# Substitutions in a nanobody designed against a PIN family protein

The target is a putative toxin-antitoxin system toxin component of the PIN family, from uncultured Selenomonas sp.

Target sequence: MLDTNILVSMIIFPNQLFLDMLAAITKHHKLVLSSYVLNELYDVVRRKFPKGQEAFKKFLAAIPYEMFVTPQDMDLGLFEIRDAMDYPVLYSAIVSKSDVLITGDKDILTVEHIDHPEILTARDFVAKFGEDAEIEKE

Starting nanobody, numbered sequentially along the chain: QVQLQESGGGLVQAGGSLRLSCAASAANFRSYAMGWYRQAPGKERAAAAAANSEGFTKAADSVKGRFTISRDNAKNTVYLQMNSLKPEDTAVYYCAALSYRRSREDYWGQGTQVTVSS

Folding the sequences together gives this model.
């Protein structure tokens, strides 16, 4: 599952790290996006990165993903997080039973007592599951 | 809350160079995309360059090859290296911290004047 900051980075700041991340996801994993993150992405791109709107539409049309509808009635007792706006992001990853949540948000990365999903940065995900592990290094 | 302080503006001759700095006071600097925006007299504020939290960058077509944004997450600082300056680059330059969260505030510096003389 991907956080909003990862999606914005892929679409607005395209680079080899995020290409490697996407390749690893499509080869070995299933891409899941929550409705909460999708709605946030639409708003953030429209308001803050308006020149990226066409790239955003092309990106979502080109990749296969499953949408997980974030419940409106969340169990607020599953974990503690400093920023309440981060709760639906991690909550969706937990209740969807995602294997991995990829995020750059330090508040999510440092949440204690989460056994599942594994919470990784894009760099840590690529280091663990990336093509470098599949491409023999001389 | 994030407070942004720009520095390094001033007067420079065409063809010259300047380096702008923006110091951020933020507990979670890595949660923001950082950017430099500029506003010339009588014009709308426009993006010049931006850097994500991983340090990957994007520049506007009008400044590609001349302006380079960089960011130092350890020092909570973002820089704009401006080379081959032209009179049309004359503007107030603003540092911005843009949240990826829809409800979280974006933050702006006070601006620094860059004037490029012919």
């Amino acid at each position: 599952m991907l956080d909003t900051n990862i999606l914005v980075s892929m679409i607005i700041f395209p680079n080899q790290l995020f290409l490697d991340m996407l390749a690893a996801i499509t080869k070995h994993h299933k891409l899941v996006l929550s409705s909460y993150v999708l709605n946030e992405l639409y708003d953030v791109v429209r308001r803050k990165f308006p020149k990226g709107q066409e790239a955003f539409k092309k990106f979502l049309a080109a990749i296969p993903y499953e949408m997980f509808v974030t419940p409106q009635d969340m169990d607020l007792g599953l974990f503690e997080i400093r920023d309440a706006m981060d709760y639906p992001v991690l909550y969706s990853a937990i209740v969807s039973k995602s294997d991995v949540l990829i995020t750059g948000d330090k508040d999510i990365l440092t949440v204690e007592h989460i056994d599942h999903p594994e919470i990784l940065t894009a760099r840590d995900f690529v280091a663990k599951f990336g093509e470098d592990a599949e491409i023999e290094k001389e | 809350q994030v407070q942004l302080q720009e520095s390094g503006g001033g007067l420079v001759q065409a063809g010259g160079s300047l380096r702008l700095s923006c110091a951020a006071s933020a507990a979670n600097f890595r949660s923001y995309a950082m950017g430099w925006y500029r506003q010339a007299p009588g014009k709308e504020r426009a993006a010049a360059a931006a850097a994500n939290s991983e340090g990957f960058t994007k520049a506007a077509d009008s400044v590609k090859g001349r302006f380079t944004i960089s960011r130092d997450n350890a020092k909570n600082t973002v820089y704009l290296q401006m080379n081959s300056l032209k009179p049309e680059d004359t503007a107030v330059y603003y540092c911005a911290a843009l949240s990826y969260r829809r409800s979280r505030e974006d933050y702006w510096g006070q601006g620094t004047q860059v004037t490029v003389s012919s």

Every structure, gain, loss and neutral effect here is computed rather than measured.

## Trial 1: L98F, Y100F, R102Y, D106Y

All four substitutions fall in the binder's CDR3 loop. L98 rests against target F49, and Y100 against target N5 and V8. R102 and D106 form salt bridges with target D43 and K48, respectively.

With these substitutions, the predicted interaction is severely undermined. The variant cannot be placed reliably on the target. Losing two charge pairs may contribute, but no single change can be blamed.

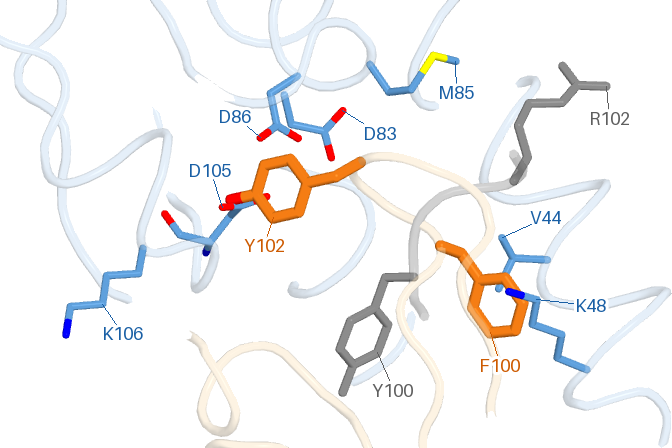
Binder Y100F and R102Y, overlaid on the baseline pose near target V44, M85 and D105, with old side chains gray, new ones orange and target residues blue. Each close-up shows one of several predicted models, with close polar atoms joined by dashes; the description keeps to bonds found in a majority of the models.

## Trial 2: S99Y

In CDR3, S99 makes a backbone hydrogen bond to target K48.

The predicted binding verdict for S99Y: worsened. No dependable pose emerges, so contacts cannot explain the loss. Perhaps the larger ring is hard to accommodate in these surroundings.

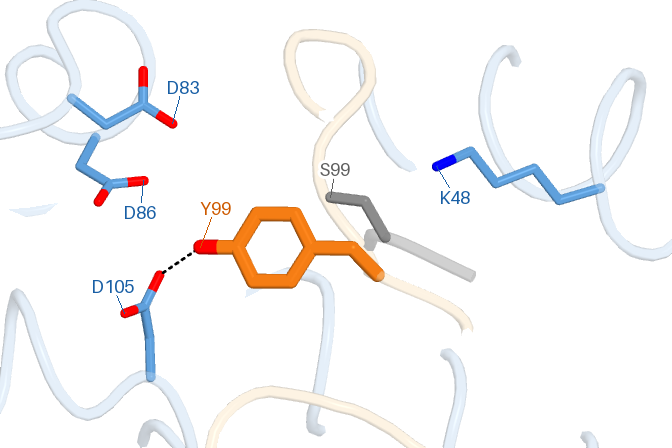
Binder S99Y with target K48, D83, D86 and D105.

## Trial 3: S31N, N52S, L98F, R104S

S31 in CDR1 grazes target D105 and K106, while N52 in CDR2 hydrogen-bonds to target S9 and touches F13. In CDR3, L98 meets target F49, and R104 pairs with target D83 and D86.

The variant is predicted to keep roughly the strength of the baseline. S104 lacks the salt bridges, but N31 hydrogen-bonds to target D107 and the K106 backbone, and binder E54 takes over the bond to target S9. Gains may offset losses; the substitutions are not kept.

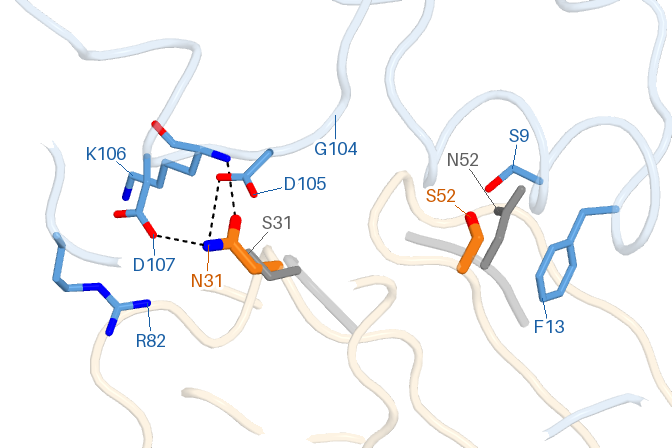
Binder S31N and N52S with target S9, F13, K106 and D107.

## Trial 4: R102Y, R104Y

Both CDR3 arginines face acids: R102 pairs with target D43, and R104 with target D83 and D86.

Due to the two tyrosines, the modelled interaction is undermined. Their placement is uncertain, but neutral rings cannot replace salt bridges, a likely cost on this acidic surface.

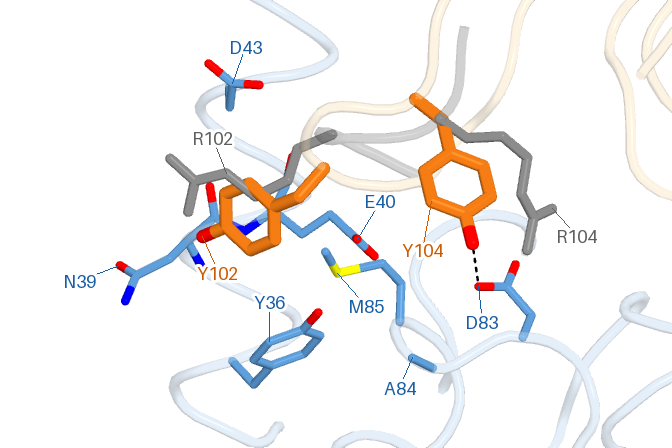
Binder R102Y and R104Y with target E40, D43 and D83.

## Trial 5: R101K, R102H

R101 in CDR3 forms salt bridges with four target acids: D3, E40, D86 and D105. Its neighbour R102 pairs with target D43.

The computed verdict on binding: worsened, with no trustworthy pose. Lysine keeps the charge but lacks arginine's broad array of hydrogen-bond donors, and histidine is mostly neutral. Either difference could matter.

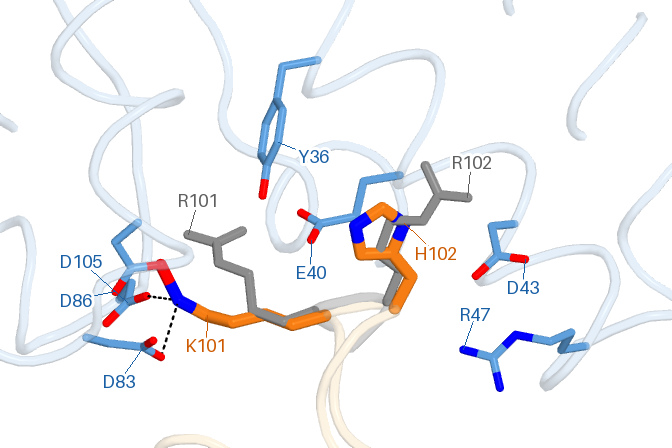
Binder R101K and R102H with target E40, D43, D86 and D105.

## Trial 6: Y100R, R102G

Binder Y100 lies against target N5 and V8, and R102 against target E40 and D43.

The predicted interaction loses strength against the baseline, and its geometry is unresolved. Glycine removes a salt bridge and may loosen CDR3; an arginine two places earlier apparently does not compensate.

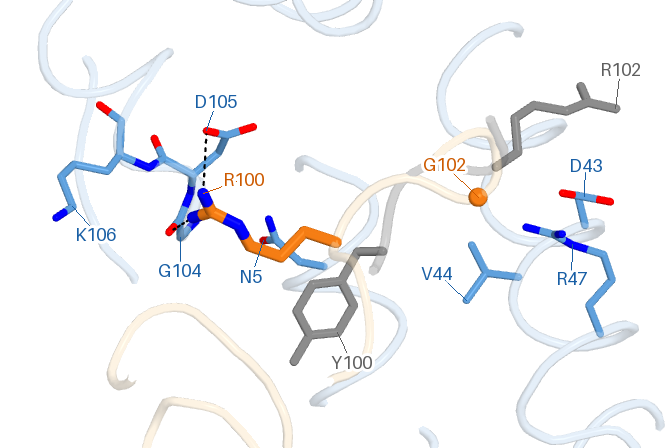
Binder Y100R and R102G with target N5, D43 and R47.

## Trial 7: S31V, S103L

S31 in CDR1 only brushes target D105 and K106, while S103 in CDR3 touches target M85.

With this pair, the predicted interaction is essentially undisturbed. V31 finds no lasting partner and L103 still meets target M85, so the added hydrophobic surface seems to offer little. The starting design remains the baseline.

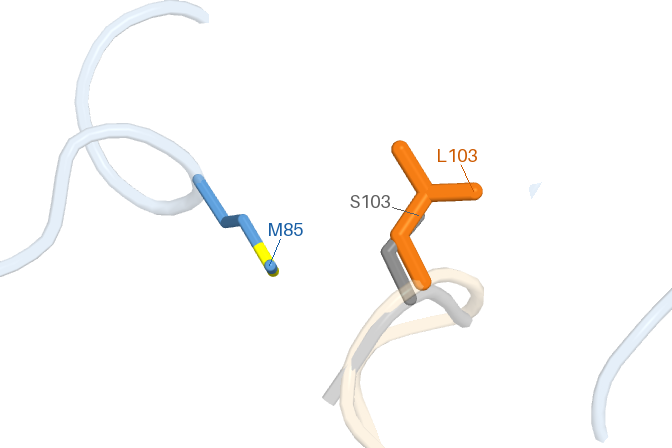
Binder S103L with target M85.

## Trial 8: A33I, A51I, F56G, K58Y

A33 in CDR1 grazes target F49. In CDR2, A51 grazes target F13, F56 covers target N15, L17 and F18, and K58 lies on target I12 and F13.

The predicted binding verdict: improved, and this variant becomes the baseline. I33 reaches target F13, Y58 covers target I12 and F13, and G56 gives up the phenylalanine's packing. Binder framework residue Y37 gains a hydrogen bond to the backbone of target K48, and Y100 gains one to target D105. Surrounding target F13 with larger, uncharged side chains plausibly helps, though the four substitutions share the credit.

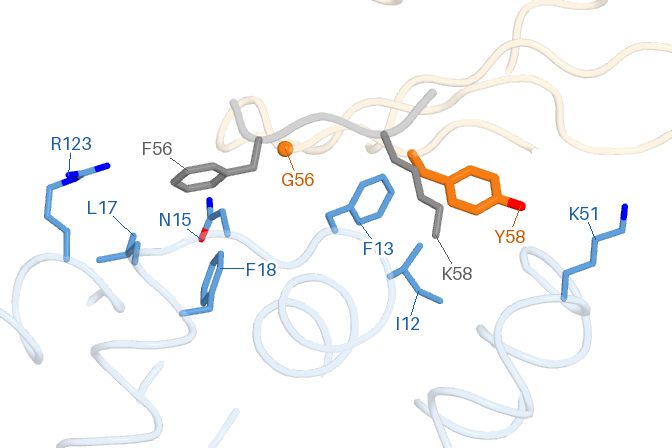
Binder K58Y and F56G with target I12, F13, N15, L17 and F18.

## Trial 9: E54D, Y58L, S99K, Y100D

In CDR2, E54 skims target F18 and R123, and Y58 covers target I12 and F13. In CDR3, S99 bonds to target K48, and Y100 contacts target T4, N5 and D105.

The modelled interaction loses much strength against the baseline, leaving no credible pose. Two aromatic rings are gone, and D100 could be repelled by target D105.

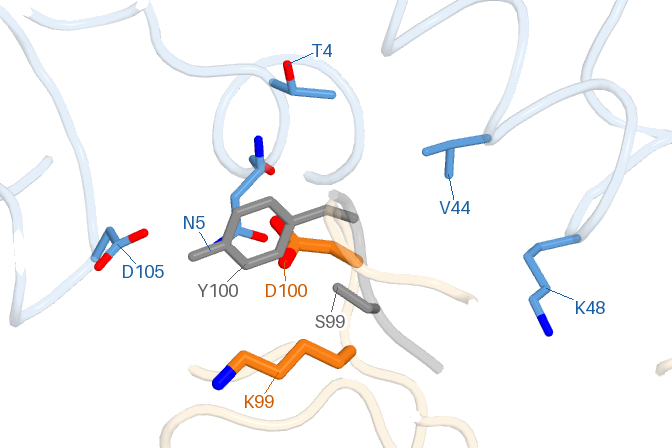
Binder Y100D and S99K with target T4, N5, K48 and D105.

## Trial 10: L98Y, S99Y

In CDR3, L98 touches target F49, and S99 has its backbone hydrogen bond to target K48.

Due to these substitutions, the predicted interaction is reinforced, and both join the baseline. Y98 spans target K48 and F49, while Y99 hydrogen-bonds to target D105. Binder R101 adds packing against target E40 and M85, and R102 trades target E40 for D83. S99Y alone was unfavorable in trial 2, so its effect may depend on Y98 or the trial 8 changes, or Y98 may simply outweigh it.

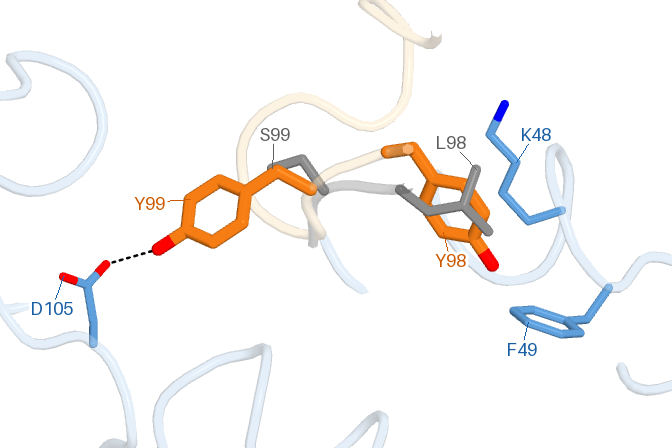
Binder L98Y and S99Y with target K48, F49 and D105.

## Trial 11: Y100W, R101N, R104L, D106N

Within CDR3, Y100 hydrogen-bonds to target D105, R101 engages the four target acids, R104 now lies against the like-charged target R47, and D106 pairs with target K48.

The computed binding verdict: greatly worsened, without a reliable placement. Stripping the salt bridges from R101 and D106 probably outweighs any relief of repulsion at R104.

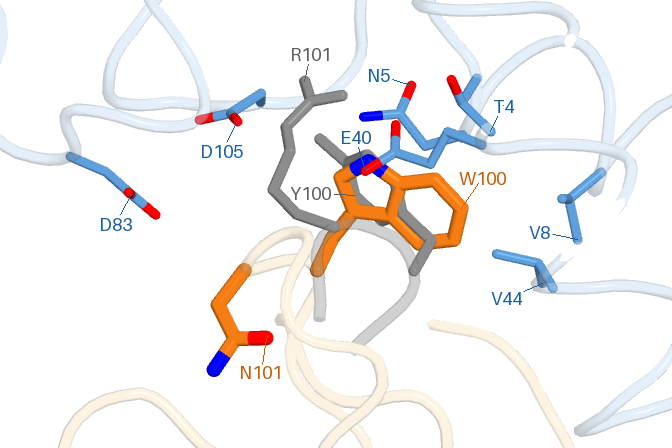
Binder R101N and Y100W with target T4, N5, E40 and D105.

## Trial 12: I51A, G56F, Y98L, Y99S

These substitutions restore four starting residues. I51 and G56 in CDR2 scarcely reach target F13; Y98 spans target K48 and F49, and Y99 bonds to target D105.

The predicted interaction loses strength against the baseline. The pose shifts: F56 regains target N15, L17 and F18, but binder A50 and Y58 lose target F49, and the contacts of both tyrosines revert. The recovered patch seems worth less than what is surrendered.

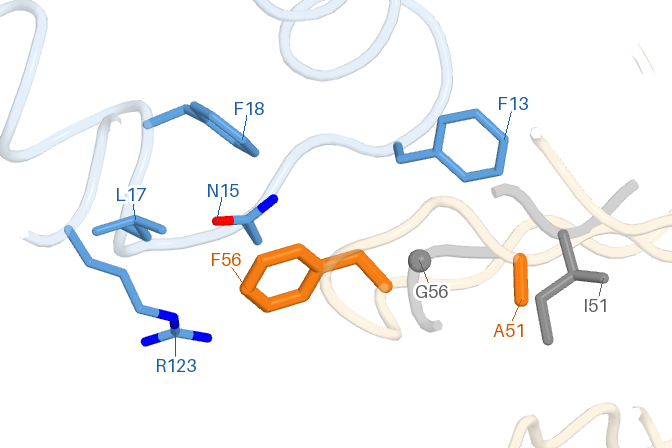
Binder G56F and I51A with target F13, N15, L17 and F18.

## Trial 13: A50S, R101Q, S103A, R104F

A50 in CDR2 sits against target F13 and F49. In CDR3, R101 holds the target's acidic cluster, S103 contacts target V44 and K48, and R104 touches target R47.

With these changes, the computed interaction is badly undermined, and no pose is convincing. Glutamine cannot form salt bridges, and a polar serine may suit the two target rings poorly.

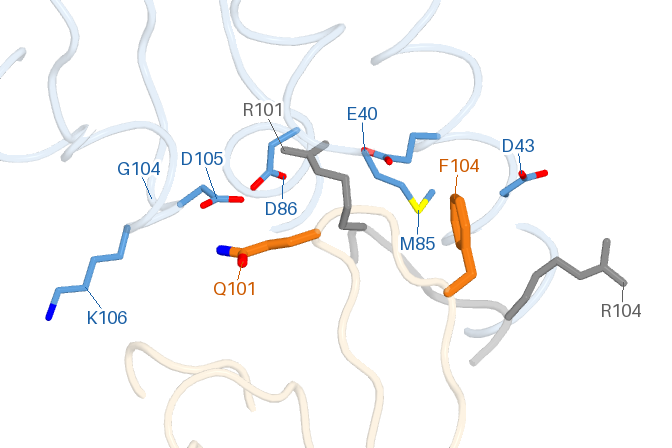
Binder R101Q and R104F, overlaid on the baseline pose near target E40, D43, D86 and D105.

## Trial 14: N52D, R101Q

N52 in CDR2 bonds to target S9 and touches F13, while binder R101 pairs with the clustered acids.

The predicted binding verdict: much worse, again with uncertain placement. Neutralizing R101 is the likely cost, although a negative charge beside target F13 could add to it.

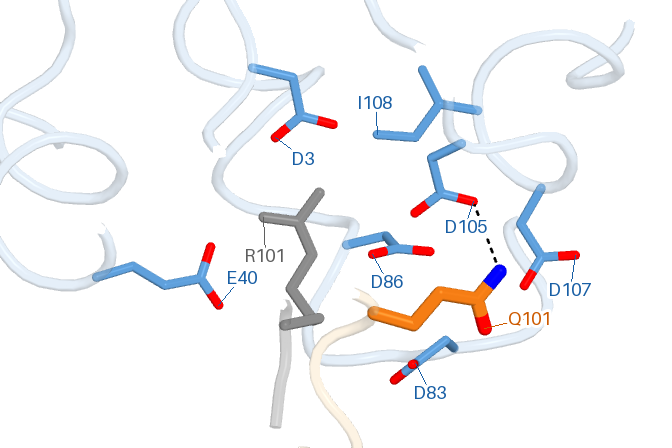
Binder R101Q with target D3, E40, D86 and D105.

## Trial 15: Y100S, R101H

In CDR3, Y100 contacts target T4, N5 and D105, next to R101 and its salt bridges.

The modelled interaction loses strength against the baseline. S100 touches target V8, H101 takes over the tyrosine's contacts, and binder R102 forms salt bridges with target D3 and E40. Another arginine moving in suggests that this site favors positive charge, though the rearrangement appears to compensate only partly.

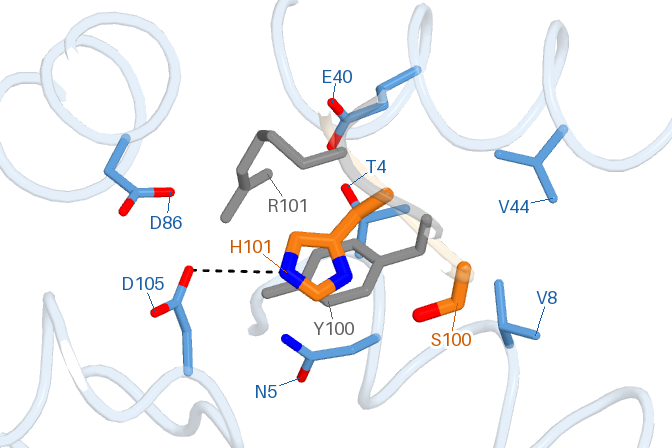
Binder R101H and Y100S with target T4, N5, V8, E40 and D105.

## Trial 16: E54D

E54 in CDR2 has no persistent target contact in the baseline.

Due to E54D, the predicted interaction is reinforced, and the substitution is carried forward. The shorter acid merely brushes target S9 and F18. Elsewhere, binder Y100 gains a hydrogen bond to target N5, and R101 adds packing against target D86. D54's own contacts do not explain the gain, which may be indirect.

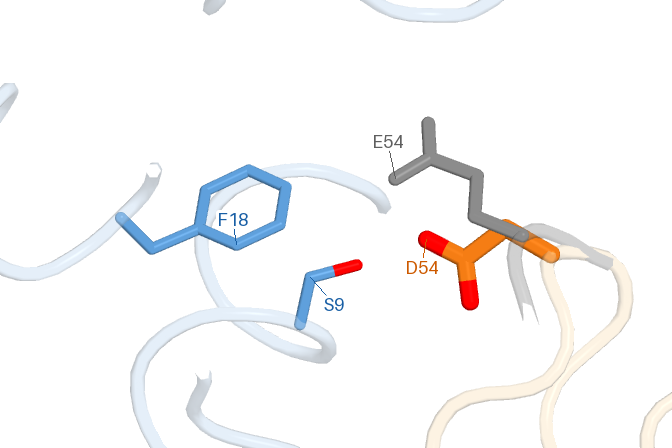
Binder E54D with target S9 and F18.

## Trial 17: N52S, G56D, T57I, Y100S

In CDR2, N52 bonds to target S9, G56 grazes target F13, and T57 grazes target I12 and F13. Y100 in CDR3 bonds to target N5 and D105.

The computed binding verdict: sharply worsened, with no dependable pose. N52S was tolerated within trial 3, so losing the Y100 ring or placing an acid near target F13 are likelier causes, though neither is isolated.

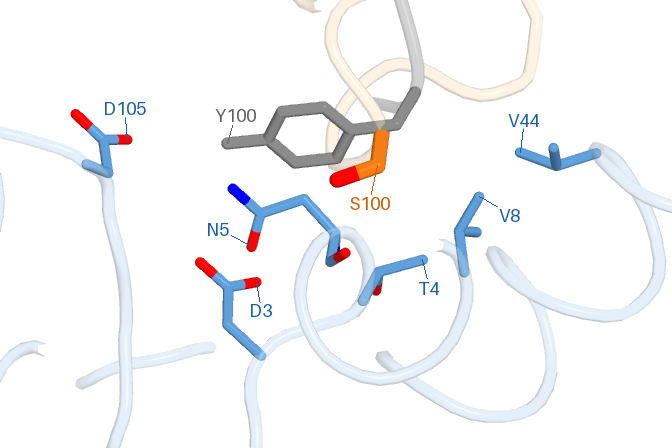
Binder Y100S with target T4, N5, V8 and D105.

## The resulting design

The best design comes from trial 16 and carries A33I, A51I, E54D, F56G, K58Y, L98Y and S99Y. It is predicted to bind far better than the start, with moderate confidence in the modelled interface.

Final sequence: QVQLQESGGGLVQAGGSLRLSCAASAANFRSYIMGWYRQAPGKERAAAAAINSDGGTYAADSVKGRFTISRDNAKNTVYLQMNSLKPEDTAVYYCAAYYYRRSREDYWGQGTQVTVSS

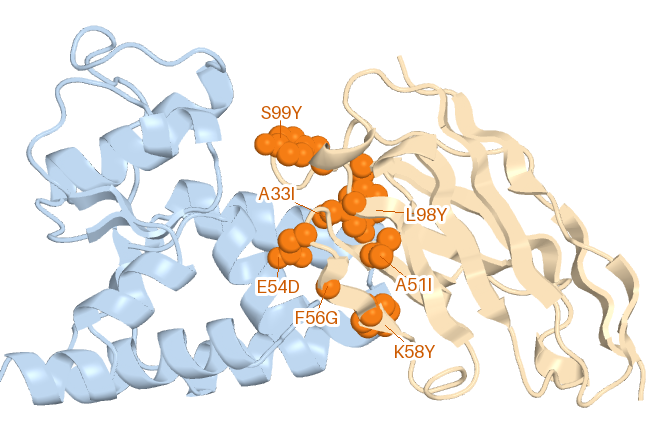
The final complex, with the target pale blue, the binder pale orange and side chains that differ from the start as orange spheres.

## What this target wants from a binder

The predictions favor arginine at binder position 101, facing target D3, E40, D86 and D105, with tyrosine at 100 for packing and hydrogen bonds and arginine at 102 for nearby acids. Every variant replacing one of these fares worse, although each also carries other substitutions.

They also favor uncharged packing around target I12, F13 and F49, supplied by binder I33, A50, Y58 and Y98. Target K48 is held by binder Y37, Y98, S103 and the acidic D106. Aspartate is preferred to glutamate at binder position 54, while Y99 is supported only alongside Y98 and the trial 8 substitutions.

Binder positions 31, 103 and 104 appear more tolerant, at least in the starting design. The predictions argue against neutralizing the central CDR3 arginines, shrinking Y100 or, more tentatively, putting acids against target F13.